Nanobody substitutions against a Leptospira STAS domain-containing protein

The target is a STAS domain-containing protein from Leptospira.

Target sequence: MVVSFDEVAFEELKSVLALVFYQFNLHVKINLSRVKILPLPVAMKLLSFGFDLRLKSRTLVIEGASVSFKKLIRFYRMDRAILIL

Starting nanobody, numbered sequentially along the chain: QVQLQESGGGLVQAGGSLRLSCAASGSSISNNIAGWYRQAPGKQREFVAISLGERYYAAGSVKGRFTISRDNAKNTVYLQMNSLEPEDTAVYYCNVWIGSGRYWGQGTQVTVSA

Co-folded model of the target and the binder:
Amino acid sequence: MVVSFDEVAFEELKSVLALVFYQFNLHVKINLSRVKILPLPVAMKLLSFGFDLRLKSRTLVIEGASVSFKKLIRFYRMDRAILIL
Amino acid sequence: QVQLQESGGGLVQAGGSLRLSCAASGSSISNNIAGWYRQAPGKQREFVAISLGERYYAAGSVKGRFTISRDNAKNTVYLQMNSLEPEDTAVYYCNVWIGSGRYWGQGTQVTVSA
């Protein structure tokens, strides 16, 4: 399942992630290449979602992660659960 | 190529109802996320509702008043808007994620008079 964002509102993100989570056994790719600013609550929700997918043997794939988002992933030791392209 | 055509907008009095339609061509919308967004003059585009299969979520500002649905045979997504308020006045856009792409319609104007 591939989802691309231009801008990320927290309410939209939560709704999208909930929808794609119910698509069982699908890996999820999120394209952030066109996102200029990734707010911390959004970034933390993405980390939590990556962990939730991992519990279901699914992978979160991020395309276009900012440097700060990559650092956040490493800080929380999620670099094995979340694949960065 | 994917094309989205919105219809059903117009002028309605507060408390009234409208049903918007978004007809997709060039690809099936089955098993793809589809949704509705709106933009009022001078404001940022706002999430309204999205669906996948039989599940949907609506923004808090329209929850309980707006319902999203689909007719896969017609390759069409609907937005049922009830209990309309003047604050719902905006251009409404339909949106679909297909493959790696995100596709938008041209928009339909909804105007709610007091």

All structures and effects on binding are computed, and none has been measured in an experiment.

The first candidate carries Leu52Phe + Tyr57Phe in CDR2, and its interface is predicted to be far less stable than that of the starting nanobody, which remains the reference. Originally, Leu52 rests against target Leu19 and Gln23, and Tyr57 against target Ser15, Ala18 and Leu19, all helical residues. The candidate cannot be placed reliably on the target. Added bulk at 52 or the missing hydroxyl at 57 could be responsible.

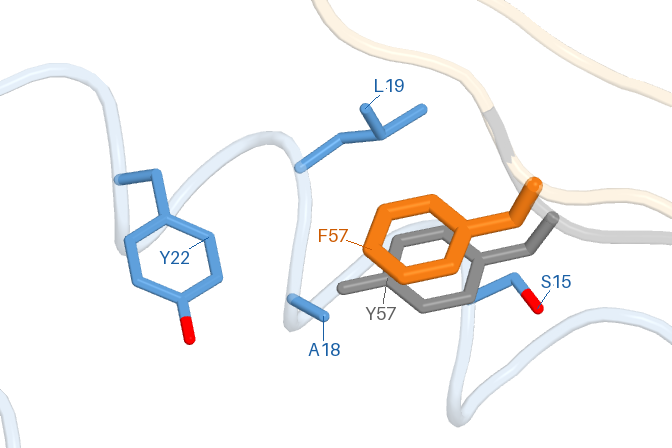
Tyr57Phe, with the old side chain gray, the new one orange, and target Ser15, Ala18, Leu19 and Tyr22 blue. These views use one predicted model apiece and draw its polar contacts as dashes; the text goes by what most predictions agree on, which may be fewer bonds.

The binder with Ser100Glu in CDR3 is predicted to outbind the reference. Ser100 makes a backbone hydrogen bond to target Ser4, whereas Glu100 forms a salt bridge with target Lys29, and binder Trp97 gains packing against Ser4. The new charge pair plausibly outweighs repulsion from nearby target Glu63. This candidate becomes the reference.

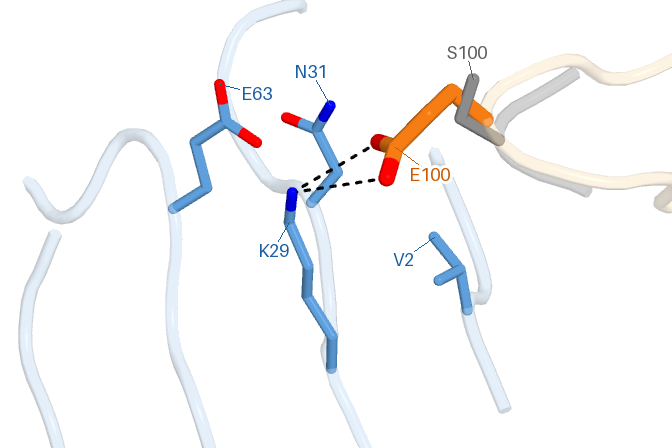
Ser100Glu with target Val2, Lys29, Asn31 and Glu63.

Should Leu52Ala be made, recognition of the target is expected to improve. Leu52 contacts target Met1, Leu19, Val20 and Gln23; alanine keeps Leu19 and Gln23 and adds Phe24. Binder Ile33 also gains Leu19 and Phe24, and binder Arg55 gains Leu19, suggesting that a smaller side chain lets its neighbors settle against the helix. The substitution is carried forward.

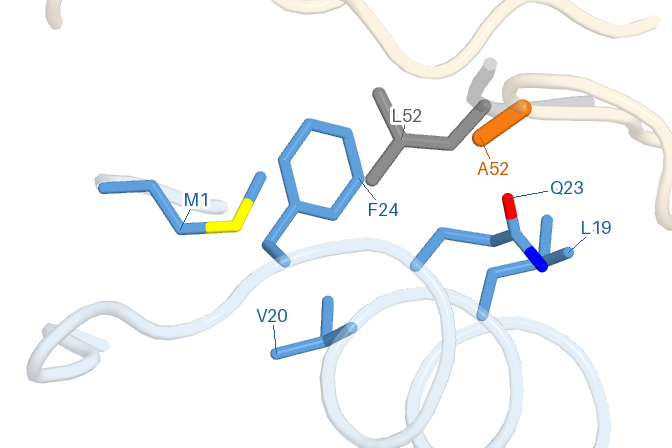
Leu52Ala with target Met1, Leu19, Val20, Gln23 and Phe24.

Under Ile33Leu + Ile50Val, the modeled interface becomes stronger. In CDR1, Leu33 retains isoleucine's contacts with target Met1, Leu19 and Phe24 and also reaches Val3. In CDR2, Val50 covers target Ser15, Val16 and Leu19 as before. Binder Arg102 gains a salt bridge with target Asp6, while binder Arg55 and Trp97 lose target Tyr22 and Val16, respectively. A better hydrophobic fit is plausible, but neither substitution can be credited alone. Both enter the reference.

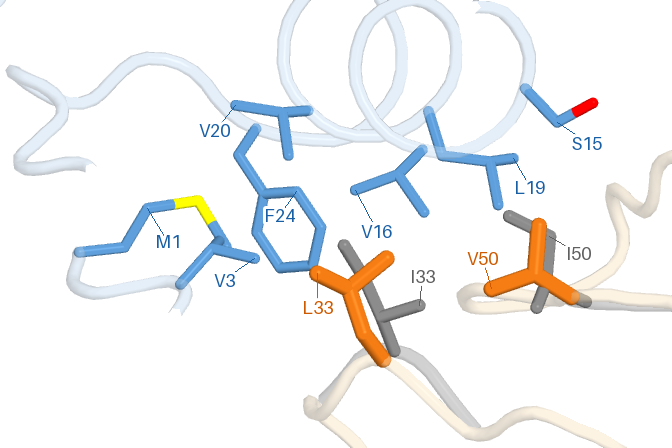
Ile33Leu + Ile50Val with target Met1, Val3, Ser15, Val16, Leu19, Val20 and Phe24.

Arg55Glu modifies CDR2, and predicted affinity falls sharply. Arg55 lies along target Leu19 and Gln23 and hydrogen-bonds to Gln23; with glutamate, no dependable binding arrangement emerges. The shorter, acidic side chain cannot donate a hydrogen bond and may be a poor partner for this part of the helix. Arg55 stays.

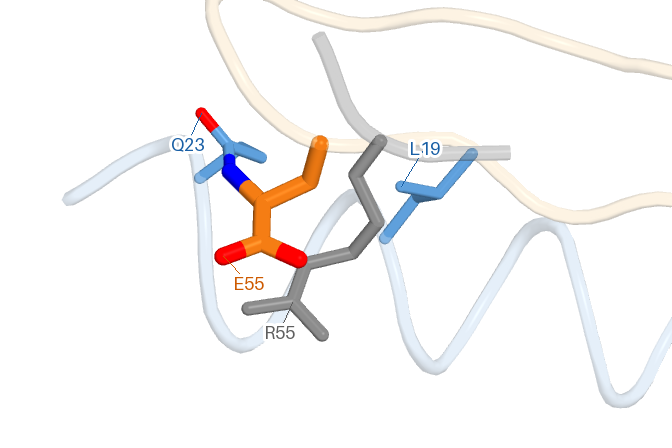
Arg55Glu with target Leu19 and Gln23.

Predicted binding under Asn31Phe in CDR1 is severely impaired. Asn31 only grazes target Phe24, and phenylalanine finds no lasting contact. Binder Leu33 loses target Met1 and Phe24, although binder Asn32 picks up Met1 and Arg102 bonds to the backbone of target Ser4. The aromatic ring may disturb the loop's packing without supplying any of its own. The reference is unchanged.

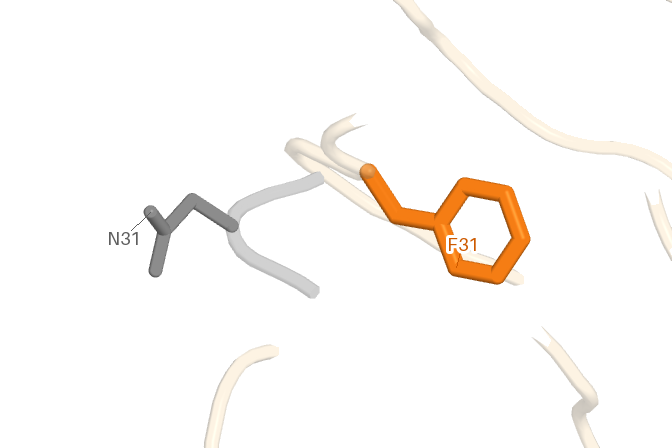
Asn31Phe, with the old binder laid onto the new pose and no target residue near enough to draw.

After Asn31Arg, the modeled interface is about as stable as before. Arginine, like asparagine, only brushes target Phe24. This peripheral position seems to accommodate a long polar side chain more readily than an aromatic one, but arginine adds no interaction and is not retained.

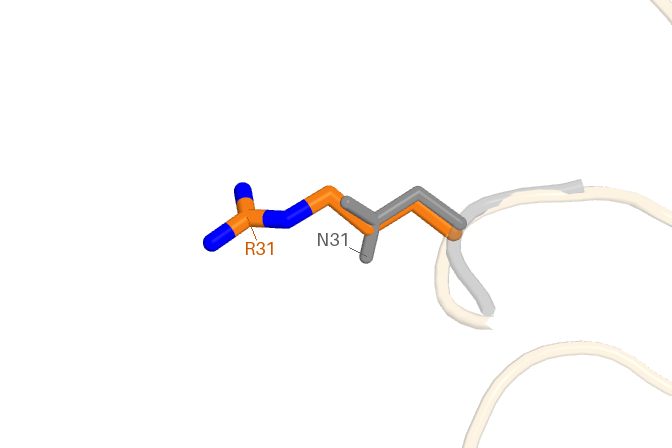
Asn31Arg, with no target residue near enough to draw.

The binder with Val50Phe + Gly99Phe is predicted to underperform the reference by a wide margin. Val50 sits against target Ser15, Val16 and Leu19, while Gly99 in CDR3 scarcely meets target Val2. The candidate has no reliable placement and is dropped. A ring at 50 could crowd the helix, or replacing glycine could strain CDR3; the pair does not separate these possibilities.

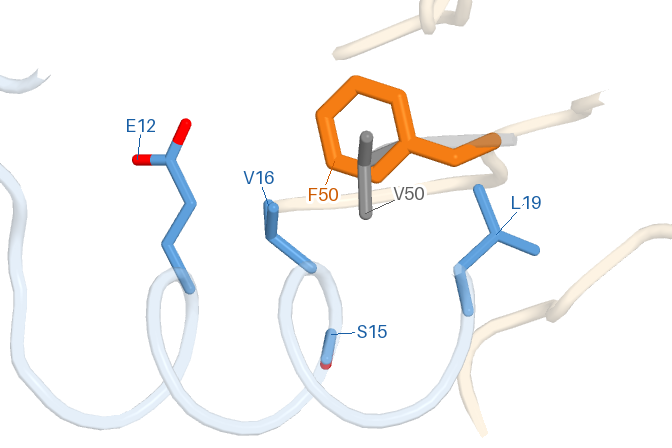
Val50Phe with target Glu12, Ser15, Val16 and Leu19.

Should Leu33Gly + Gly99Phe be made, recognition is expected to deteriorate greatly. Glycine removes the side chain that spans target Met1, Val3, Leu19 and Phe24, and phenylalanine adds bulk near target Val2. Again the binding arrangement is uncertain. Lost hydrophobic packing is a reasonable explanation, but Gly99Phe is shared with the previous candidate and could account for both results. Neither substitution is kept.

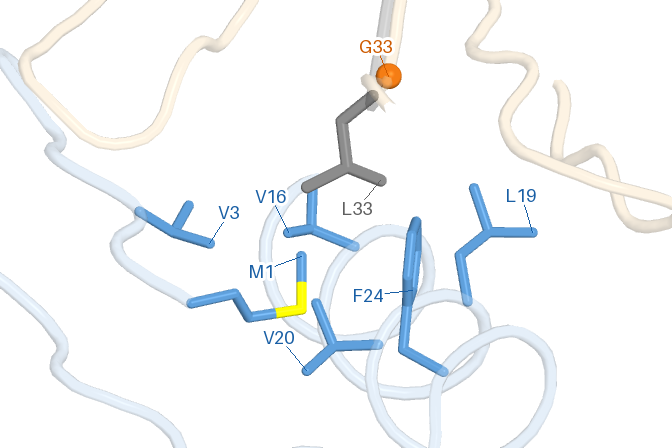
Leu33Gly, laid onto the earlier design's pose, with target Met1, Val3, Val16, Leu19, Val20 and Phe24.

Under Arg55Lys, the predicted interface becomes neither stronger nor weaker. Lysine keeps the positive charge and the packing against target Leu19 and Gln23, but lacks the hydrogen bond to Gln23. That bond therefore appears dispensable when a similar side chain fills the space. The reference keeps arginine.

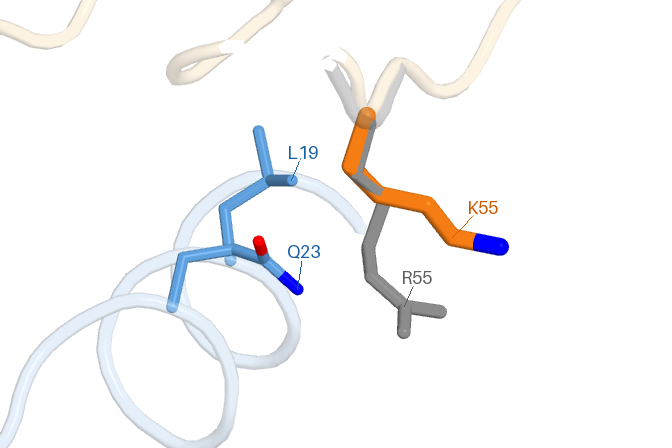
Arg55Lys with target Leu19 and Gln23.

Tyr56Met alters CDR2, and computed affinity holds steady. Both side chains make only glancing contact with target Leu19, which suggests that the ring contributes little to the interface. Binder Arg55 regains target Tyr22 and Glu100 is no longer close to target Glu63, without net benefit. The candidate is set aside.

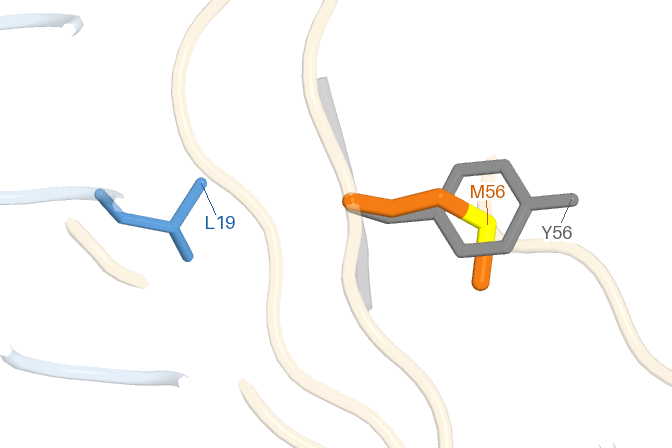
Tyr56Met with target Leu19.

Predicted binding under Tyr56Gln is preserved. Glutamine is as marginal to target Leu19 as tyrosine is. Among the surrounding shifts, binder Arg45 gains a salt bridge with target Asp6, while Leu33 loses target Phe24. Position 56 seems to accept both polar and nonpolar side chains, and Tyr56 remains.

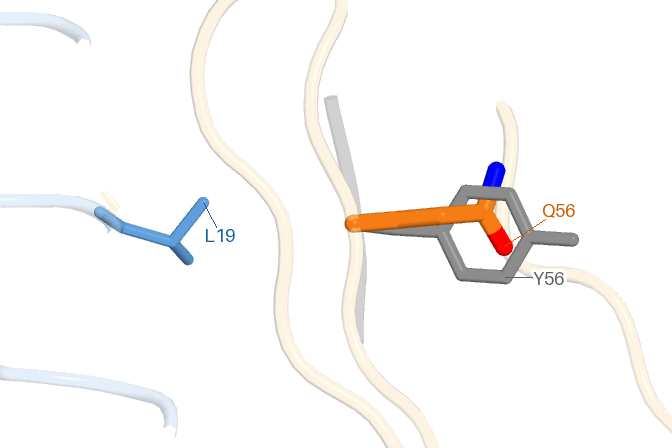
Tyr56Gln with target Leu19.

The interface after Arg55His is modeled as roughly as stable as the reference. Histidine gives up target Leu19 but still contacts and hydrogen-bonds to target Gln23. A polar partner for Gln23 may thus suffice without arginine's reach. The substitution is not adopted.

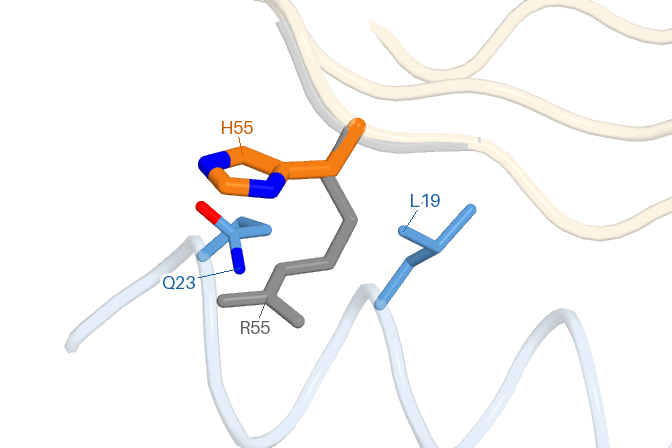
Arg55His with target Leu19 and Gln23.

The binder with Gly53Arg in CDR2 is predicted to match the reference. Glycine hardly reaches target Gln23, whereas arginine bonds to its backbone and leans on target Phe24. Binder Arg45 also pairs with target Asp6, while Arg55 loses target Leu19. The contacts do not clearly explain why the gains bring no advantage. Gly53 stays.

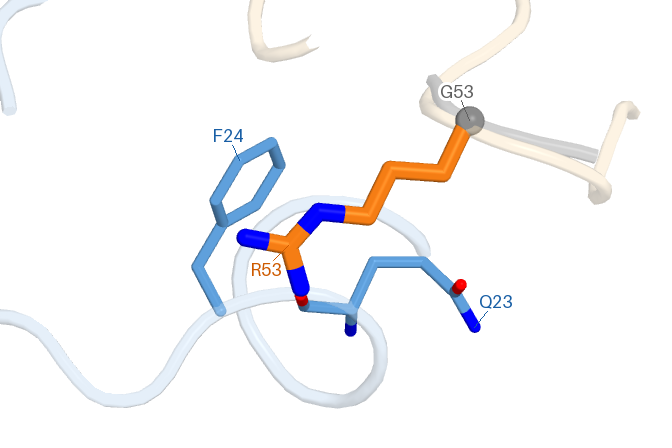
Gly53Arg with target Gln23 and Phe24.

Should Arg55Ala be made, recognition is expected to deteriorate. Alanine still touches target Gln23 but loses the hydrogen bond and the packing against target Leu19, and binder Arg102 loses its bridge to target Asp6. Lysine keeps the Leu19 contact and histidine keeps the bond, so giving up both may be what costs. The candidate is dropped.

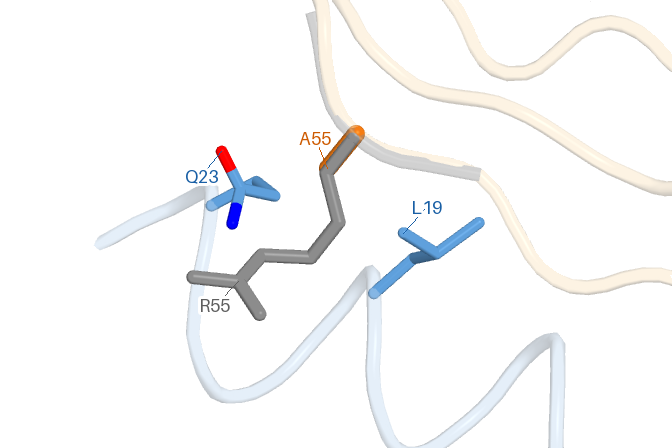
Arg55Ala with target Leu19 and Gln23.

Under Ser51Thr in CDR2, the computed strength of the interface is essentially unchanged. Either residue only skims target Leu19, so the extra methyl group apparently has little to engage. Binder Arg55 picks up target Tyr22 to no evident effect, and Ser51 is retained.

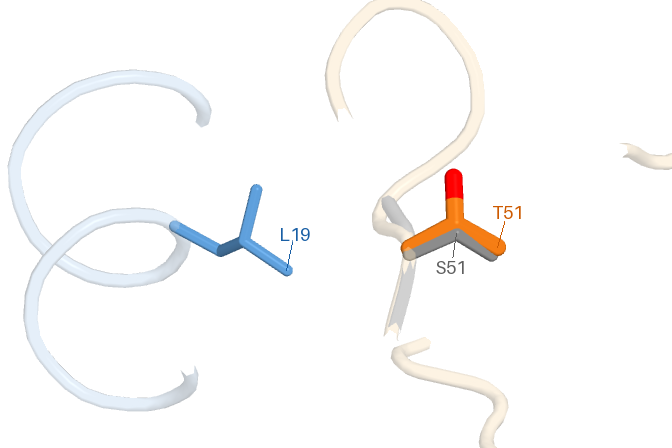
Ser51Thr with target Leu19.

With Arg55Leu, the binder's predicted affinity falls steeply. Leucine keeps contact with target Gln23, but neither the hydrogen bond nor target Leu19. Binder Leu33 also loses target Met1 and Phe24, and Arg102 loses target Asp6. A branched, nonpolar residue here may unsettle the wider interface, which would explain a larger penalty than alanine's. The reference stands.

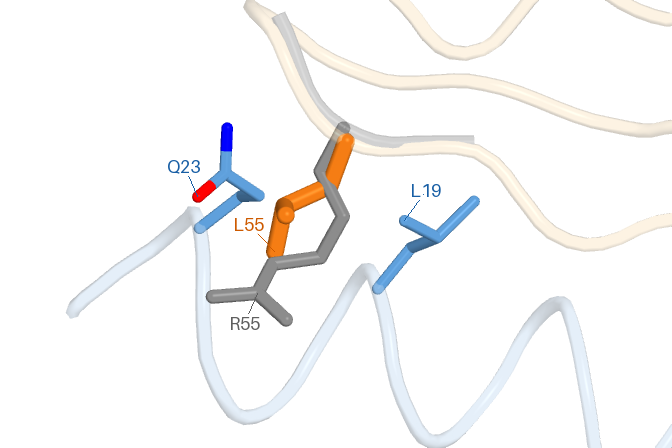
Arg55Leu with target Leu19 and Gln23.

Predicted binding under Trp97Tyr in CDR3 is greatly impaired. Tryptophan lies against target Val3 and hydrogen-bonds to the backbone of Ser4 on the same strand. Tyrosine keeps Val3 but bonds to target Glu12 instead. Although the backbone of binder Glu100 now bonds to Ser4, Leu33 loses target Val3 and Phe24, and Arg102 loses target Asp6. The larger indole may hold the binder in register with the strand. Trp97 is kept.

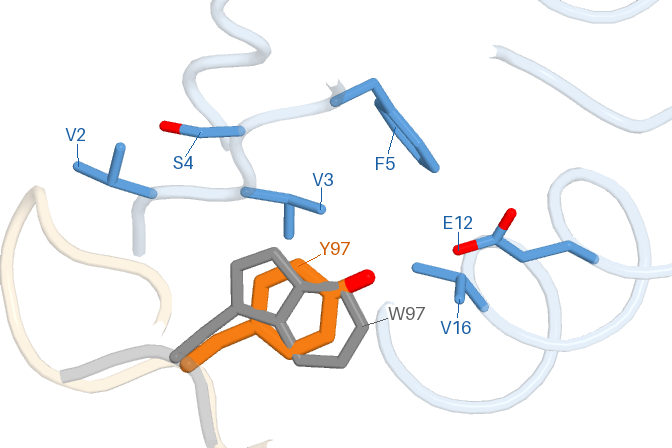
Trp97Tyr with target Val2, Val3, Ser4, Phe5, Glu12 and Val16.

The best design overall carries Ile33Leu + Ile50Val + Leu52Ala + Ser100Glu and is predicted to bind far better than the starting nanobody.

Final sequence: QVQLQESGGGLVQAGGSLRLSCAASGSSISNNLAGWYRQAPGKQREFVAVSAGERYYAAGSVKGRFTISRDNAKNTVYLQMNSLEPEDTAVYYCNVWIGEGRYWGQGTQVTVSA

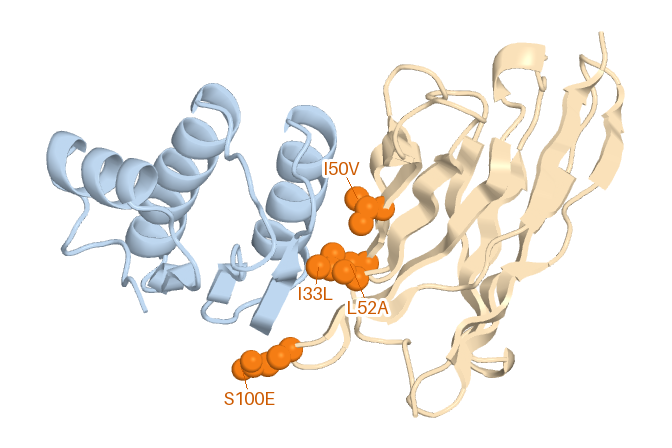
The final complex, with the target pale blue, the binder pale orange and the substituted side chains as orange spheres.

The predictions favor a binder that covers the target helix around Leu19 with modest aliphatic side chains: Val50, a small Ala52, and Leu33, which also reaches target Met1, Val3 and Phe24. Binder Tyr37, Phe47 and Tyr57 line the same helix, and the Gly60 backbone bonds to target Glu11, though their separate contributions are untested. Opposite target Gln23, binder position 55 does best with a polar, nonacidic residue such as arginine, lysine or histidine. In CDR3, the favored arrangement has Trp97 on target Val3 and Ser4, Glu100 paired with target Lys29, and Arg102 bridging target Asp6 and Glu12.

The predictions disfavor glutamate, leucine or alanine at binder position 55, phenylalanine at 31 and tyrosine at 97. Phenylalanine at 50, 52, 57 or 99 and glycine at 33 are suspect, but only on the evidence of paired substitutions. Binder positions 51, 53 and 56 tolerate the replacements tried, with no predicted gain.